Side-chain preferences of a minibinder against a Bacillales minor capsid protein

The site on this minor capsid protein from Bacillales posed a mixed chemical problem. Its strands and loops presented nonpolar methionine, leucine, valine and proline side chains beside charged residues and exposed backbone groups, so a binder had to cover greasy surface while accommodating polar atoms. All structures and effects described here came from computational prediction, not measurement, and real binding may differ.

Target sequence, possibly a single domain of the protein: MSTELDFQDRMIDALEANCGLFAPISVPIIPVSADGTPSNGIAFMLTPIGQAVCGMDGKWDKTYAFQITVRHTSQLTAINTLQSICRYVDGLSDDDIKSQNGSFYFINGQVASVPNFLLKDDHGYVYVASYQIELLLNE

Starting binder sequence: SQAVRSLEDFLEFVARVSGVDKESIQNIERHFEYQVRMNLPGGQLAEEVERLRRRFQELLERLRRRQ

The two are predicted to dock like this:
């Protein structure tokens, strides 16, 4: 209850370290360049998906979703970036994402929505994918 | 409230999109409705959702005028 959940930071760290990304991940949306124009980028947005379930041990089992949005002038790069993240998340085992403050224990991750086209505008292609993860939360 | 904030962030993203074709506008609209359905099921926070729908429609109208 007193410890802030650090899952977002630890997940982003893991993605940046393991997926060969062309840019650091921003939160919650891809920022514009200094001149105000959209540019190539990657964004992470965490969304809780509903209720926690208390287990017999008093720990809370909770499902989160996160969405990754990728903008890139190369359509293939946008797709491949999301696919790399999909392979990585799908391959995670319990405790592969470790809290630094003891706020959670990572159980698993899975692809909820495969990479899909959102839009093409004057500044490139935008693709999105969604992932689900299951955590045990410490009280 | 986090689901509402996520929708607000999506609207901020849409506000910076320019020069999209009709297919992209349709995809943006479908994505918004999908997020509402999945993240705010059963009519939760109806007043906040209606406010966001109105803002979203204004953004869509702007995108349509630029076609």
């Amino acid at each position: 209850m007193s410890t802030e959940l650090d899952f977002q930071d630890r997940m982003i760290d893991a993605l940046e370290a393991n997926c060969g990304l062309f840019a650091p991940i921003s939160v919650p949306i891809i920022p514009v360049s200094a001149d105000g124009t959209p540019s190539n980028g990657i964004a992470f947005m965490l969304t809780p998906i509903g209720q926690a379930v208390c287990g017999m041990d008093g720990k809370w089992d909770k499902t989160y979703a996160f969405q990754i949005t990728v903008r890139h002038t190369s359509q293939l790069t946008a797709i491949n970036t999301l696919q790399s993240i999909c392979r990585y998340v799908d391959g995670l085992s319990d405790d592969d994402i470790k809290s630094q403050n003891g706020s959670f224990y990572f159980i698993n991750g899975q692809v909820a929505s495969v990479p899909n086209f959102l839009l093409k505008d004057d500044h490139g292609y935008v693709y999105v994918a969604s992932y689900q993860i299951e955590l045990l939360l410490n009280e | 409230s986090q689901a509402v904030r996520s929708l607000e962030d999506f609207l901020e993203f849409v506000a910076r999109v320019s020069g999209v074709d009709k297919e992209s506008i349709q995809n943006i609209e479908r994505h918004f409705e999908y997020q509402v359905r999945m993240n705010l099921p059963g009519g939760q926070l109806a007043e906040e959702v209606e406010r966001l729908r109105r803002r979203f429609q204004e953004l869509l109208e702007r995108l349509r005028r630029r076609q």

The 67-residue binder met the target through its first two helices and the loop between them. Each round mutated the best design so far and was compared with it.

Round 1. Val17→Ile probably left the binder holding the target far less tightly. In the binder's loop, valine had rested against target Leu119 and Asp121, whereas the isoleucine variant could not be placed reliably. The site may have tolerated extra bulk poorly.

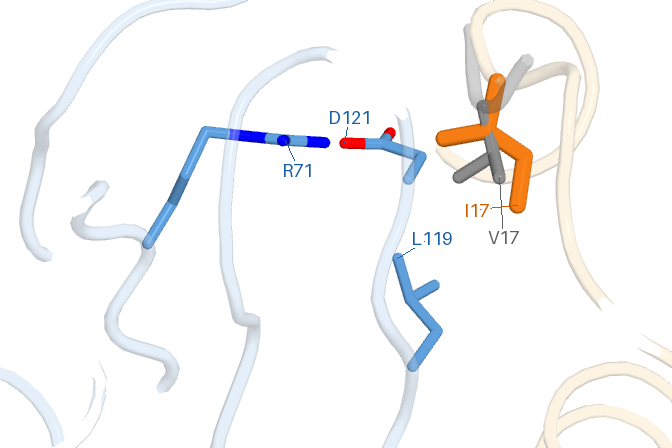
Val17→Ile, with the old side chain in gray, the new one in orange, and target Arg71, Leu119 and Asp121 in blue. These views use one predicted model apiece and draw its polar contacts as dashes; a bond that most other predictions lack is treated as absent in the text.

Round 2. Ser18→Pro was of interest because it was predicted to impair binding. Proline kept this loop position's main-chain hydrogen bond to target Asp122 and added contacts with Pro38, Asp121 and His123. Binder Phe13, however, exchanged target Leu119 for Ile29, so the rigid ring may have altered how neighboring residues sat.

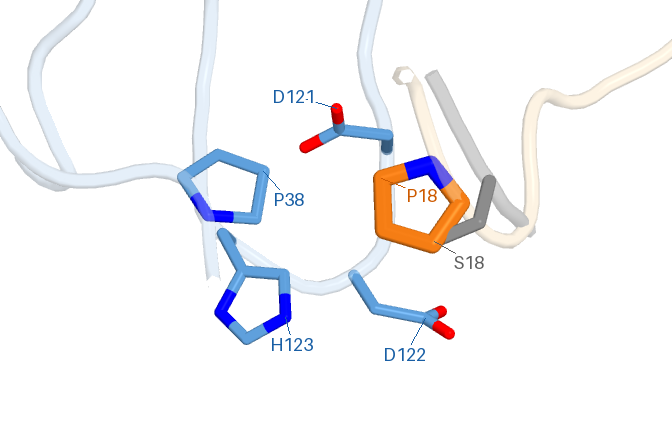
Ser18→Pro with target Pro38, Asp121, Asp122 and His123.

Round 3. Prediction placed Ser24→Asn far below the best design so far. From helix 2, serine had touched target Leu119 and hydrogen-bonded to the Lys120 backbone. Asparagine gave no dependable complex, perhaps because its larger amide did not fit so near the strand.

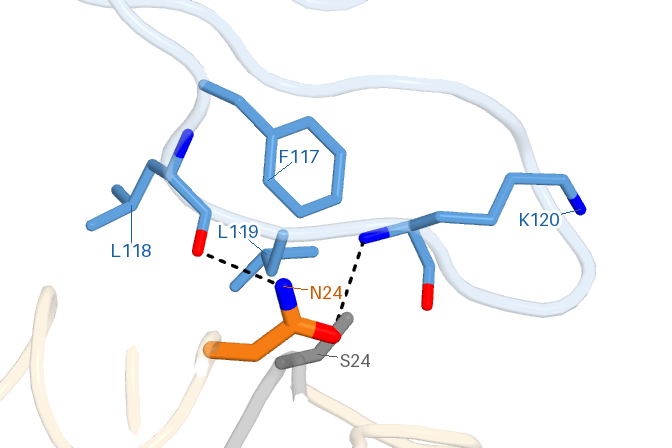
Ser24→Asn with target Phe117, Leu118, Leu119 and Lys120.

Round 4. In modelled binding, the Asn39→Ser variant was essentially unchanged. Either residue at this helix 2 position only grazed target Thr47. Binder Asp9 and Phe13 gained contacts with target Met45 and Thr69, respectively, while binder Gln35 lost its hydrogen bond to target Gln67. The starting design was retained.

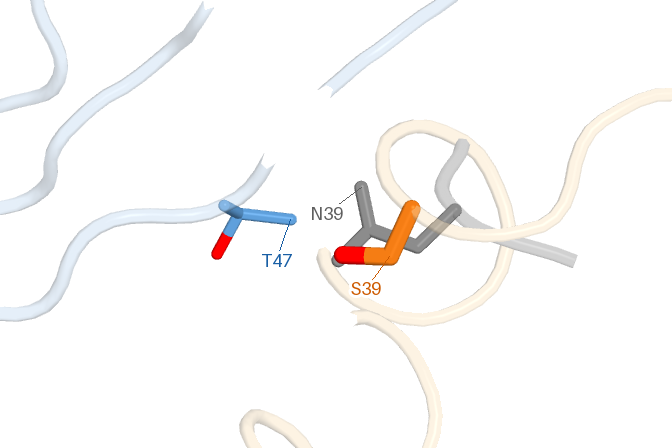
Asn39→Ser beside target Thr47.

Round 5. The Gln2→Leu change seemed to help predicted binding and was carried forward. Glutamine, early in helix 1, had hydrogen-bonded to the target's Leu46 backbone and touched Pro48. Leucine instead lay along Leu46, Thr47 and Pro48, and binder Phe13 picked up target Ile29 and Thr69. Broader nonpolar contact apparently outweighed the lost bond.

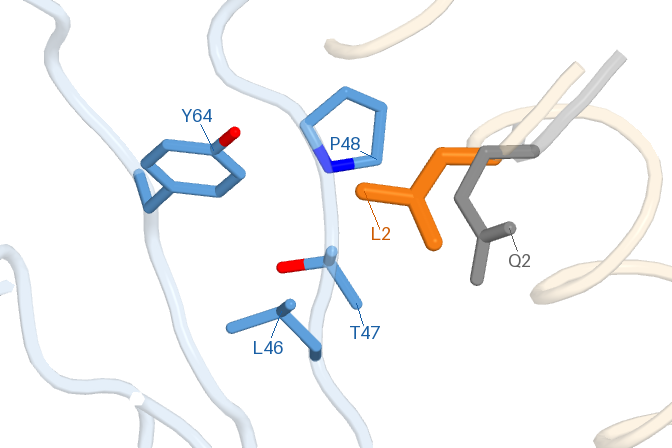
Gln2→Leu with target Leu46, Thr47, Pro48 and Tyr64.

Round 6. Val4→Ile with Asn39→Tyr was expected to tighten binding, and both were kept. Asparagine had by now been touching target Pro48, and tyrosine covered Thr47 as well, although binder Gln35 lost its bond to target Gln67. Position 4, in helix 1, made no lasting target contact with either residue. The ring offered a plausible explanation, but neither mutation was tested alone.

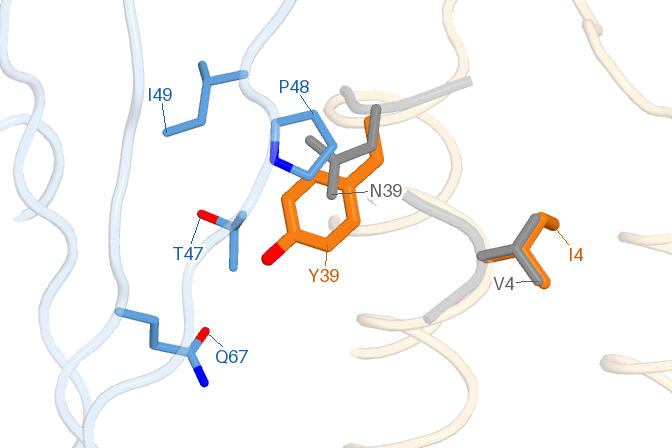
Asn39→Tyr and Val4→Ile with target Thr47, Pro48, Ile49 and Gln67.

Round 7. Asp9→Glu merited attention because it weakened computed binding. Both acids, on helix 1, lay against target Pro28 and Met45, but binder Phe13 lost contact with target Ile29. Since the charge was conserved, the extra methylene may have disturbed the local fit.

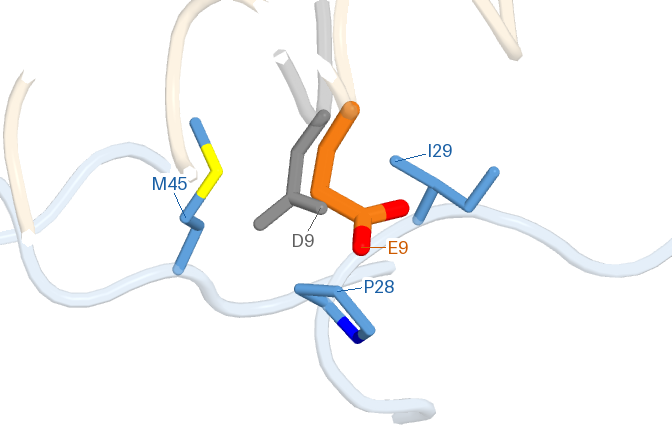
Asp9→Glu with target Pro28, Ile29 and Met45.

Round 8. The calculation put Ser6→Leu with Ser24→Thr far below the best design so far. Binder Ser6, in helix 1, had touched target Met45 and bonded to the Leu46 backbone, much as binder Ser24 did with target Leu119 and Lys120. Enlarging both serines left no reliable binding arrangement, and crowding at either could have been responsible.

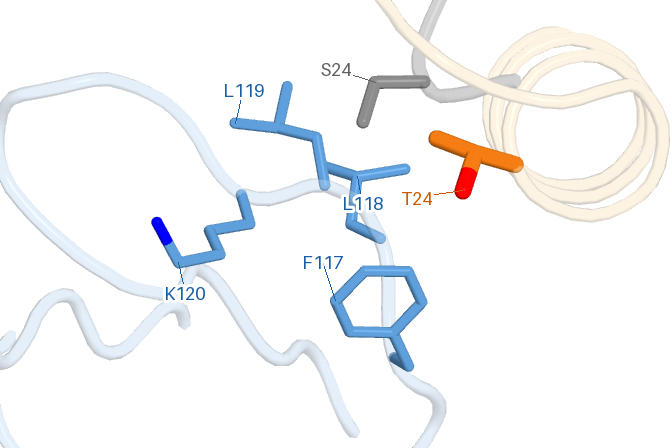
Ser24→Thr with target Phe117, Leu118, Leu119 and Lys120.

Round 9. In predicted binding, the variant carrying Ser24→Glu and Asn27→Asp was severely impaired. Binder Ser24 had bonded to the target's Lys120 backbone, while binder Asn27, a helical turn away, had only brushed target Phe117 and Leu118. The variant could not be positioned with confidence, possibly because carboxylates are costly to strip of water beside nonpolar residues.

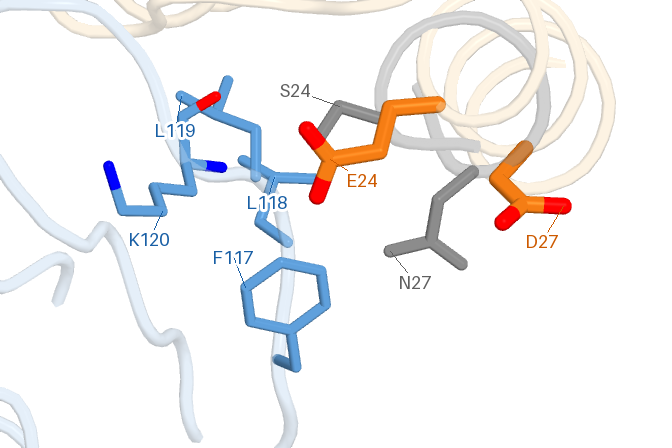
Ser24→Glu and Asn27→Asp, laid onto the earlier design's pose, with target Phe117 through Lys120.

Round 10. Arg16→Ile with Asn27→Met seemed to hurt modelled binding greatly. Isoleucine, on helix 1, preserved arginine's contact with target Val32, and methionine settled against target Phe117, which asparagine had scarcely reached. These contacts did not explain the loss.

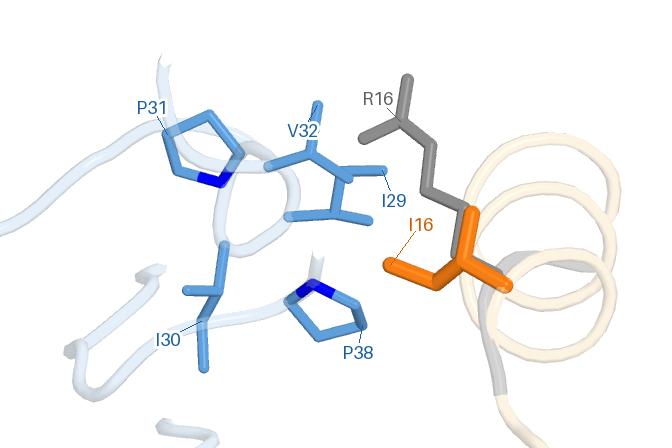
Arg16→Ile with target Ile29, Ile30, Pro31, Val32 and Pro38.

Round 11. Ser24→Ile was expected to leave the binder much less tightly bound. It replaced a small hydroxyl-bearing residue at target Leu119 and Lys120 with a branched hydrocarbon, and no trustworthy complex emerged. Together with the asparagine result, this suggested that larger residues fitted poorly here regardless of polarity.

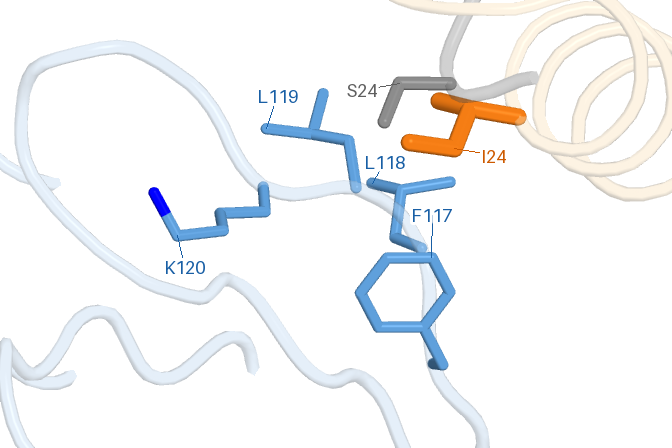
Ser24→Ile with target Phe117, Leu118, Leu119 and Lys120.

Round 12. Arg16→Gln was of interest because it improved predicted binding, and it was carried forward. Glutamine maintained the contact with target Val32 and added a hydrogen bond to the Ile30 backbone. Its shorter, neutral side chain may have matched the exposed main chain of this target loop better.

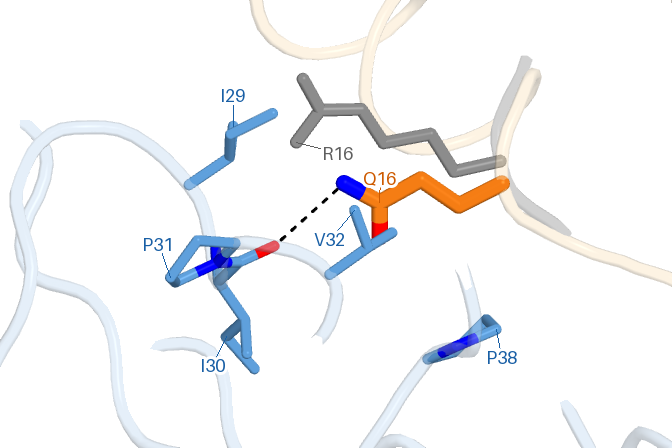
Arg16→Gln with target Ile29, Ile30, Pro31, Val32 and Pro38.

Round 13. Prediction ranked Glu12→Phe with Tyr39→Val far below the best design so far. Phenylalanine, on helix 1, touched target Ile29 as glutamate had, but valine gave up tyrosine's hold on target Thr47 and Pro48. Binder Phe13 also shifted from target Ile29 to Leu119, and binder Gln16 lost its backbone bond. Either the shorter reach at position 39 or the new bulk at position 12 could have mattered.

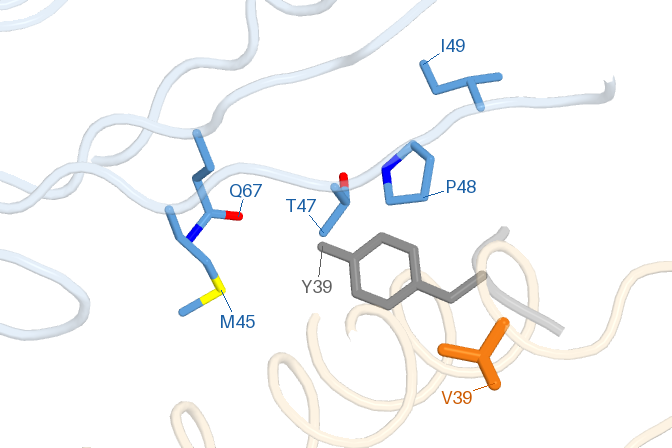
Tyr39→Val with target Met45, Thr47, Pro48, Ile49 and Gln67.

Round 14. In computed binding, the variant with Phe13→Val and His31→Trp was greatly impaired. Valine retained target Ile29 but no longer reached Val126. Tryptophan, on helix 2, kept histidine's bond to target Gln67 and contact with Leu118, and extended to Ser113 and Val128. Despite other gains, binder residues 16, 17 and 18 lost their respective links to target Ile30, Asp121 and Asp122, suggesting that the loop region had been unseated.

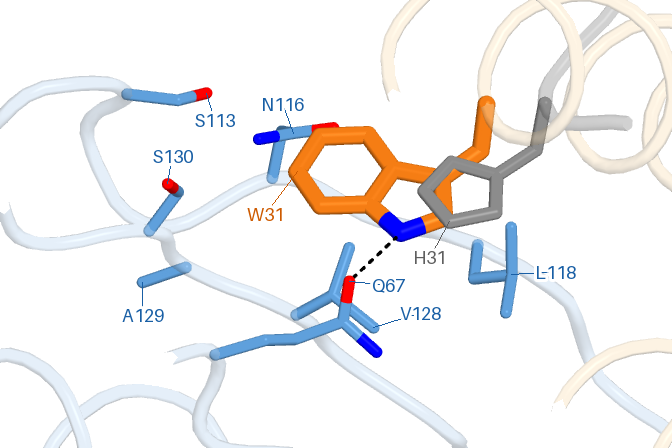
His31→Trp with target Gln67, Ser113, Leu118 and Val128.

Round 15. Leu2→Pro with Asn27→Glu appeared to hurt predicted binding badly. Proline kept target Pro48 but lost Leu46 and Thr47. Glutamate leaned on target Phe117 and lacked the bond to the Leu118 backbone that asparagine made in the best design so far. Binder Gln16 also lost its bond to target Ile30, so losses on both helices may have contributed.

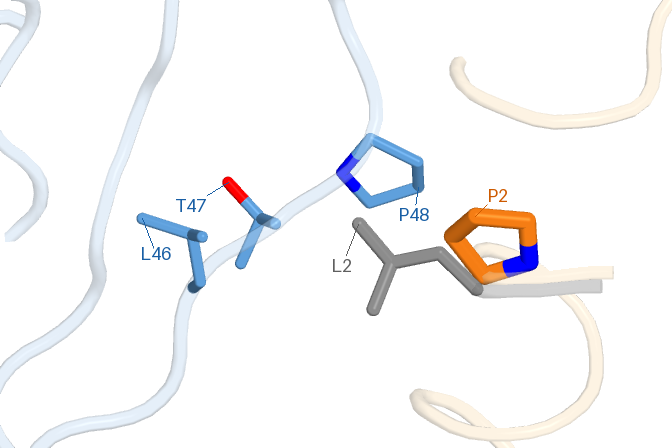
Leu2→Pro with target Leu46, Thr47 and Pro48.

Round 16. Leu2→Ser with Val17→Arg was expected to loosen binding greatly. Serine touched only target Pro48. Arginine stayed against target Leu119 and formed a salt bridge with Asp121, but it also approached the like charge of target Arg71. That repulsion, the reduced packing at position 2, or contacts lost by binder Gln16, Val20 and Tyr39 could have outweighed the ion pair.

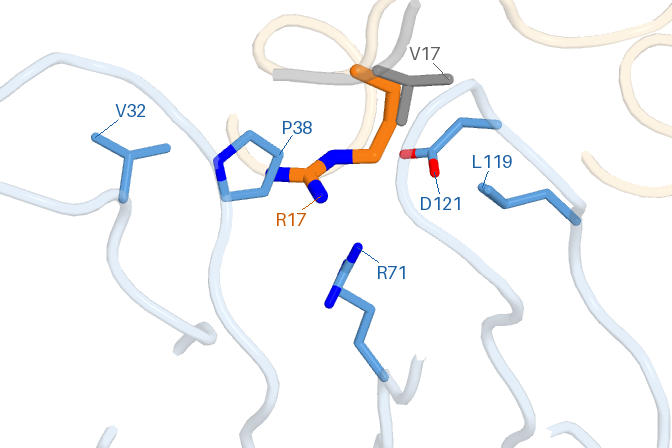
Val17→Arg with target Arg71, Leu119 and Asp121.

Round 17. Ser6→Glu with Gln16→Ser merited attention because it sharply weakened modelled binding. Glutamate remained on target Met45 but bonded to Thr47 in place of the Leu46 backbone. Serine at position 16 lost the bond to target Ile30 and only skimmed Val32, probably being too short. Binder Phe13 also moved from target Ile29 to Leu118 and Leu119, and the effects of the two mutations could not be separated.

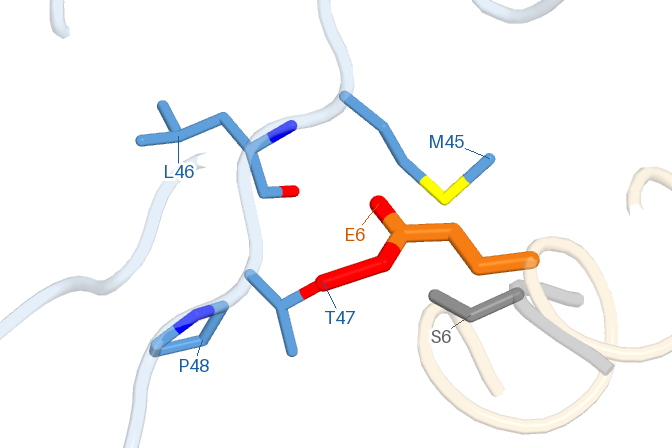
Ser6→Glu with target Met45, Leu46, Thr47 and Pro48.

Round 18. The calculation placed Ser18→Gln with Gln35→Met above the best design so far, and both were kept. Binder Gln18 preserved the main-chain bond to target Asp122, lay against Pro38 and His123, and added hydrogen bonds to His123 and, through its own backbone, Asp121. Position 35, on helix 2, only grazed target Met45 and Gln67 before and after. Binder Ser6 gained a bond to target Thr47, while binder Tyr39 left target Pro48. The richer loop contacts were the likelier cause, though no variant isolated them.

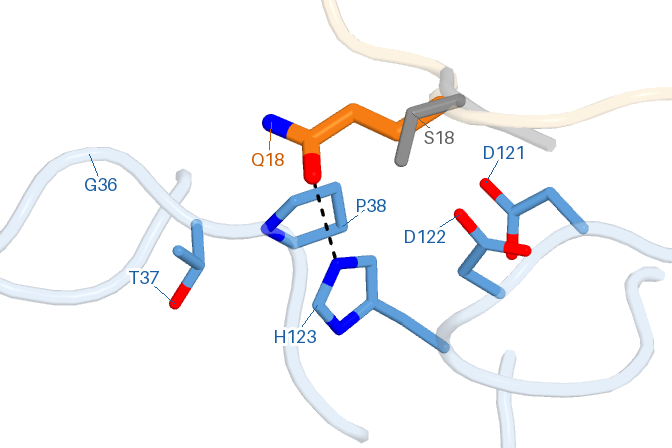
Ser18→Gln with target Pro38, Asp121, Asp122 and His123.

The round 18 variant was the best overall and was predicted to bind far better than the starting design. It carried Gln2→Leu, Val4→Ile, Arg16→Gln, Ser18→Gln, Gln35→Met and Asn39→Tyr, and its interface was modelled with confidence.

Final binder sequence: SLAIRSLEDFLEFVAQVQGVDKESIQNIERHFEYMVRMYLPGGQLAEEVERLRRRFQELLERLRRRQ

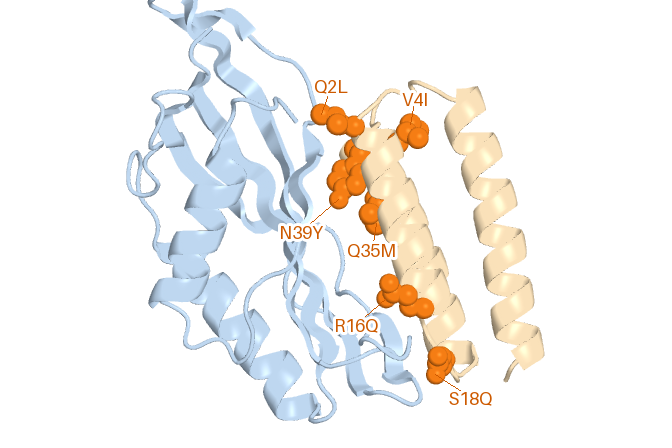
The final complex, with the target in pale blue, the binder in pale orange, and side chains that differ from the start as orange spheres.

Overall, the predictions favored a binder that covered the target's nonpolar patches while hydrogen-bonding to its exposed backbone. Near target Thr47 and Pro48, they preferred leucine at binder position 2 and, on evidence from paired mutations, tyrosine at 39. Against the target's loops they preferred neutral amides, with glutamine at binder position 16 and probably at 18, although the Gln16 bond to target Ile30 was absent from the final model. The rest of the interface relied largely on retained binder residues: small serines at 6 and 24, a short acid at 9, an aromatic ring at 13, compact valine at 17, nonpolar Ile28 over target Leu118 and Leu119, and hydrogen-bonding Asn27 and His31 on helix 2.

The predictions argued most clearly against enlarging binder Ser24 or Val17, and less strongly against proline at 18 or glutamate at 9. Smaller residues at 2, 13, 16 or 39 and new charges at 6, 17 or 27 also accompanied large losses, but only in paired mutations. Added contacts, even a salt bridge, did not suffice when existing ones were lost around the binder's loop.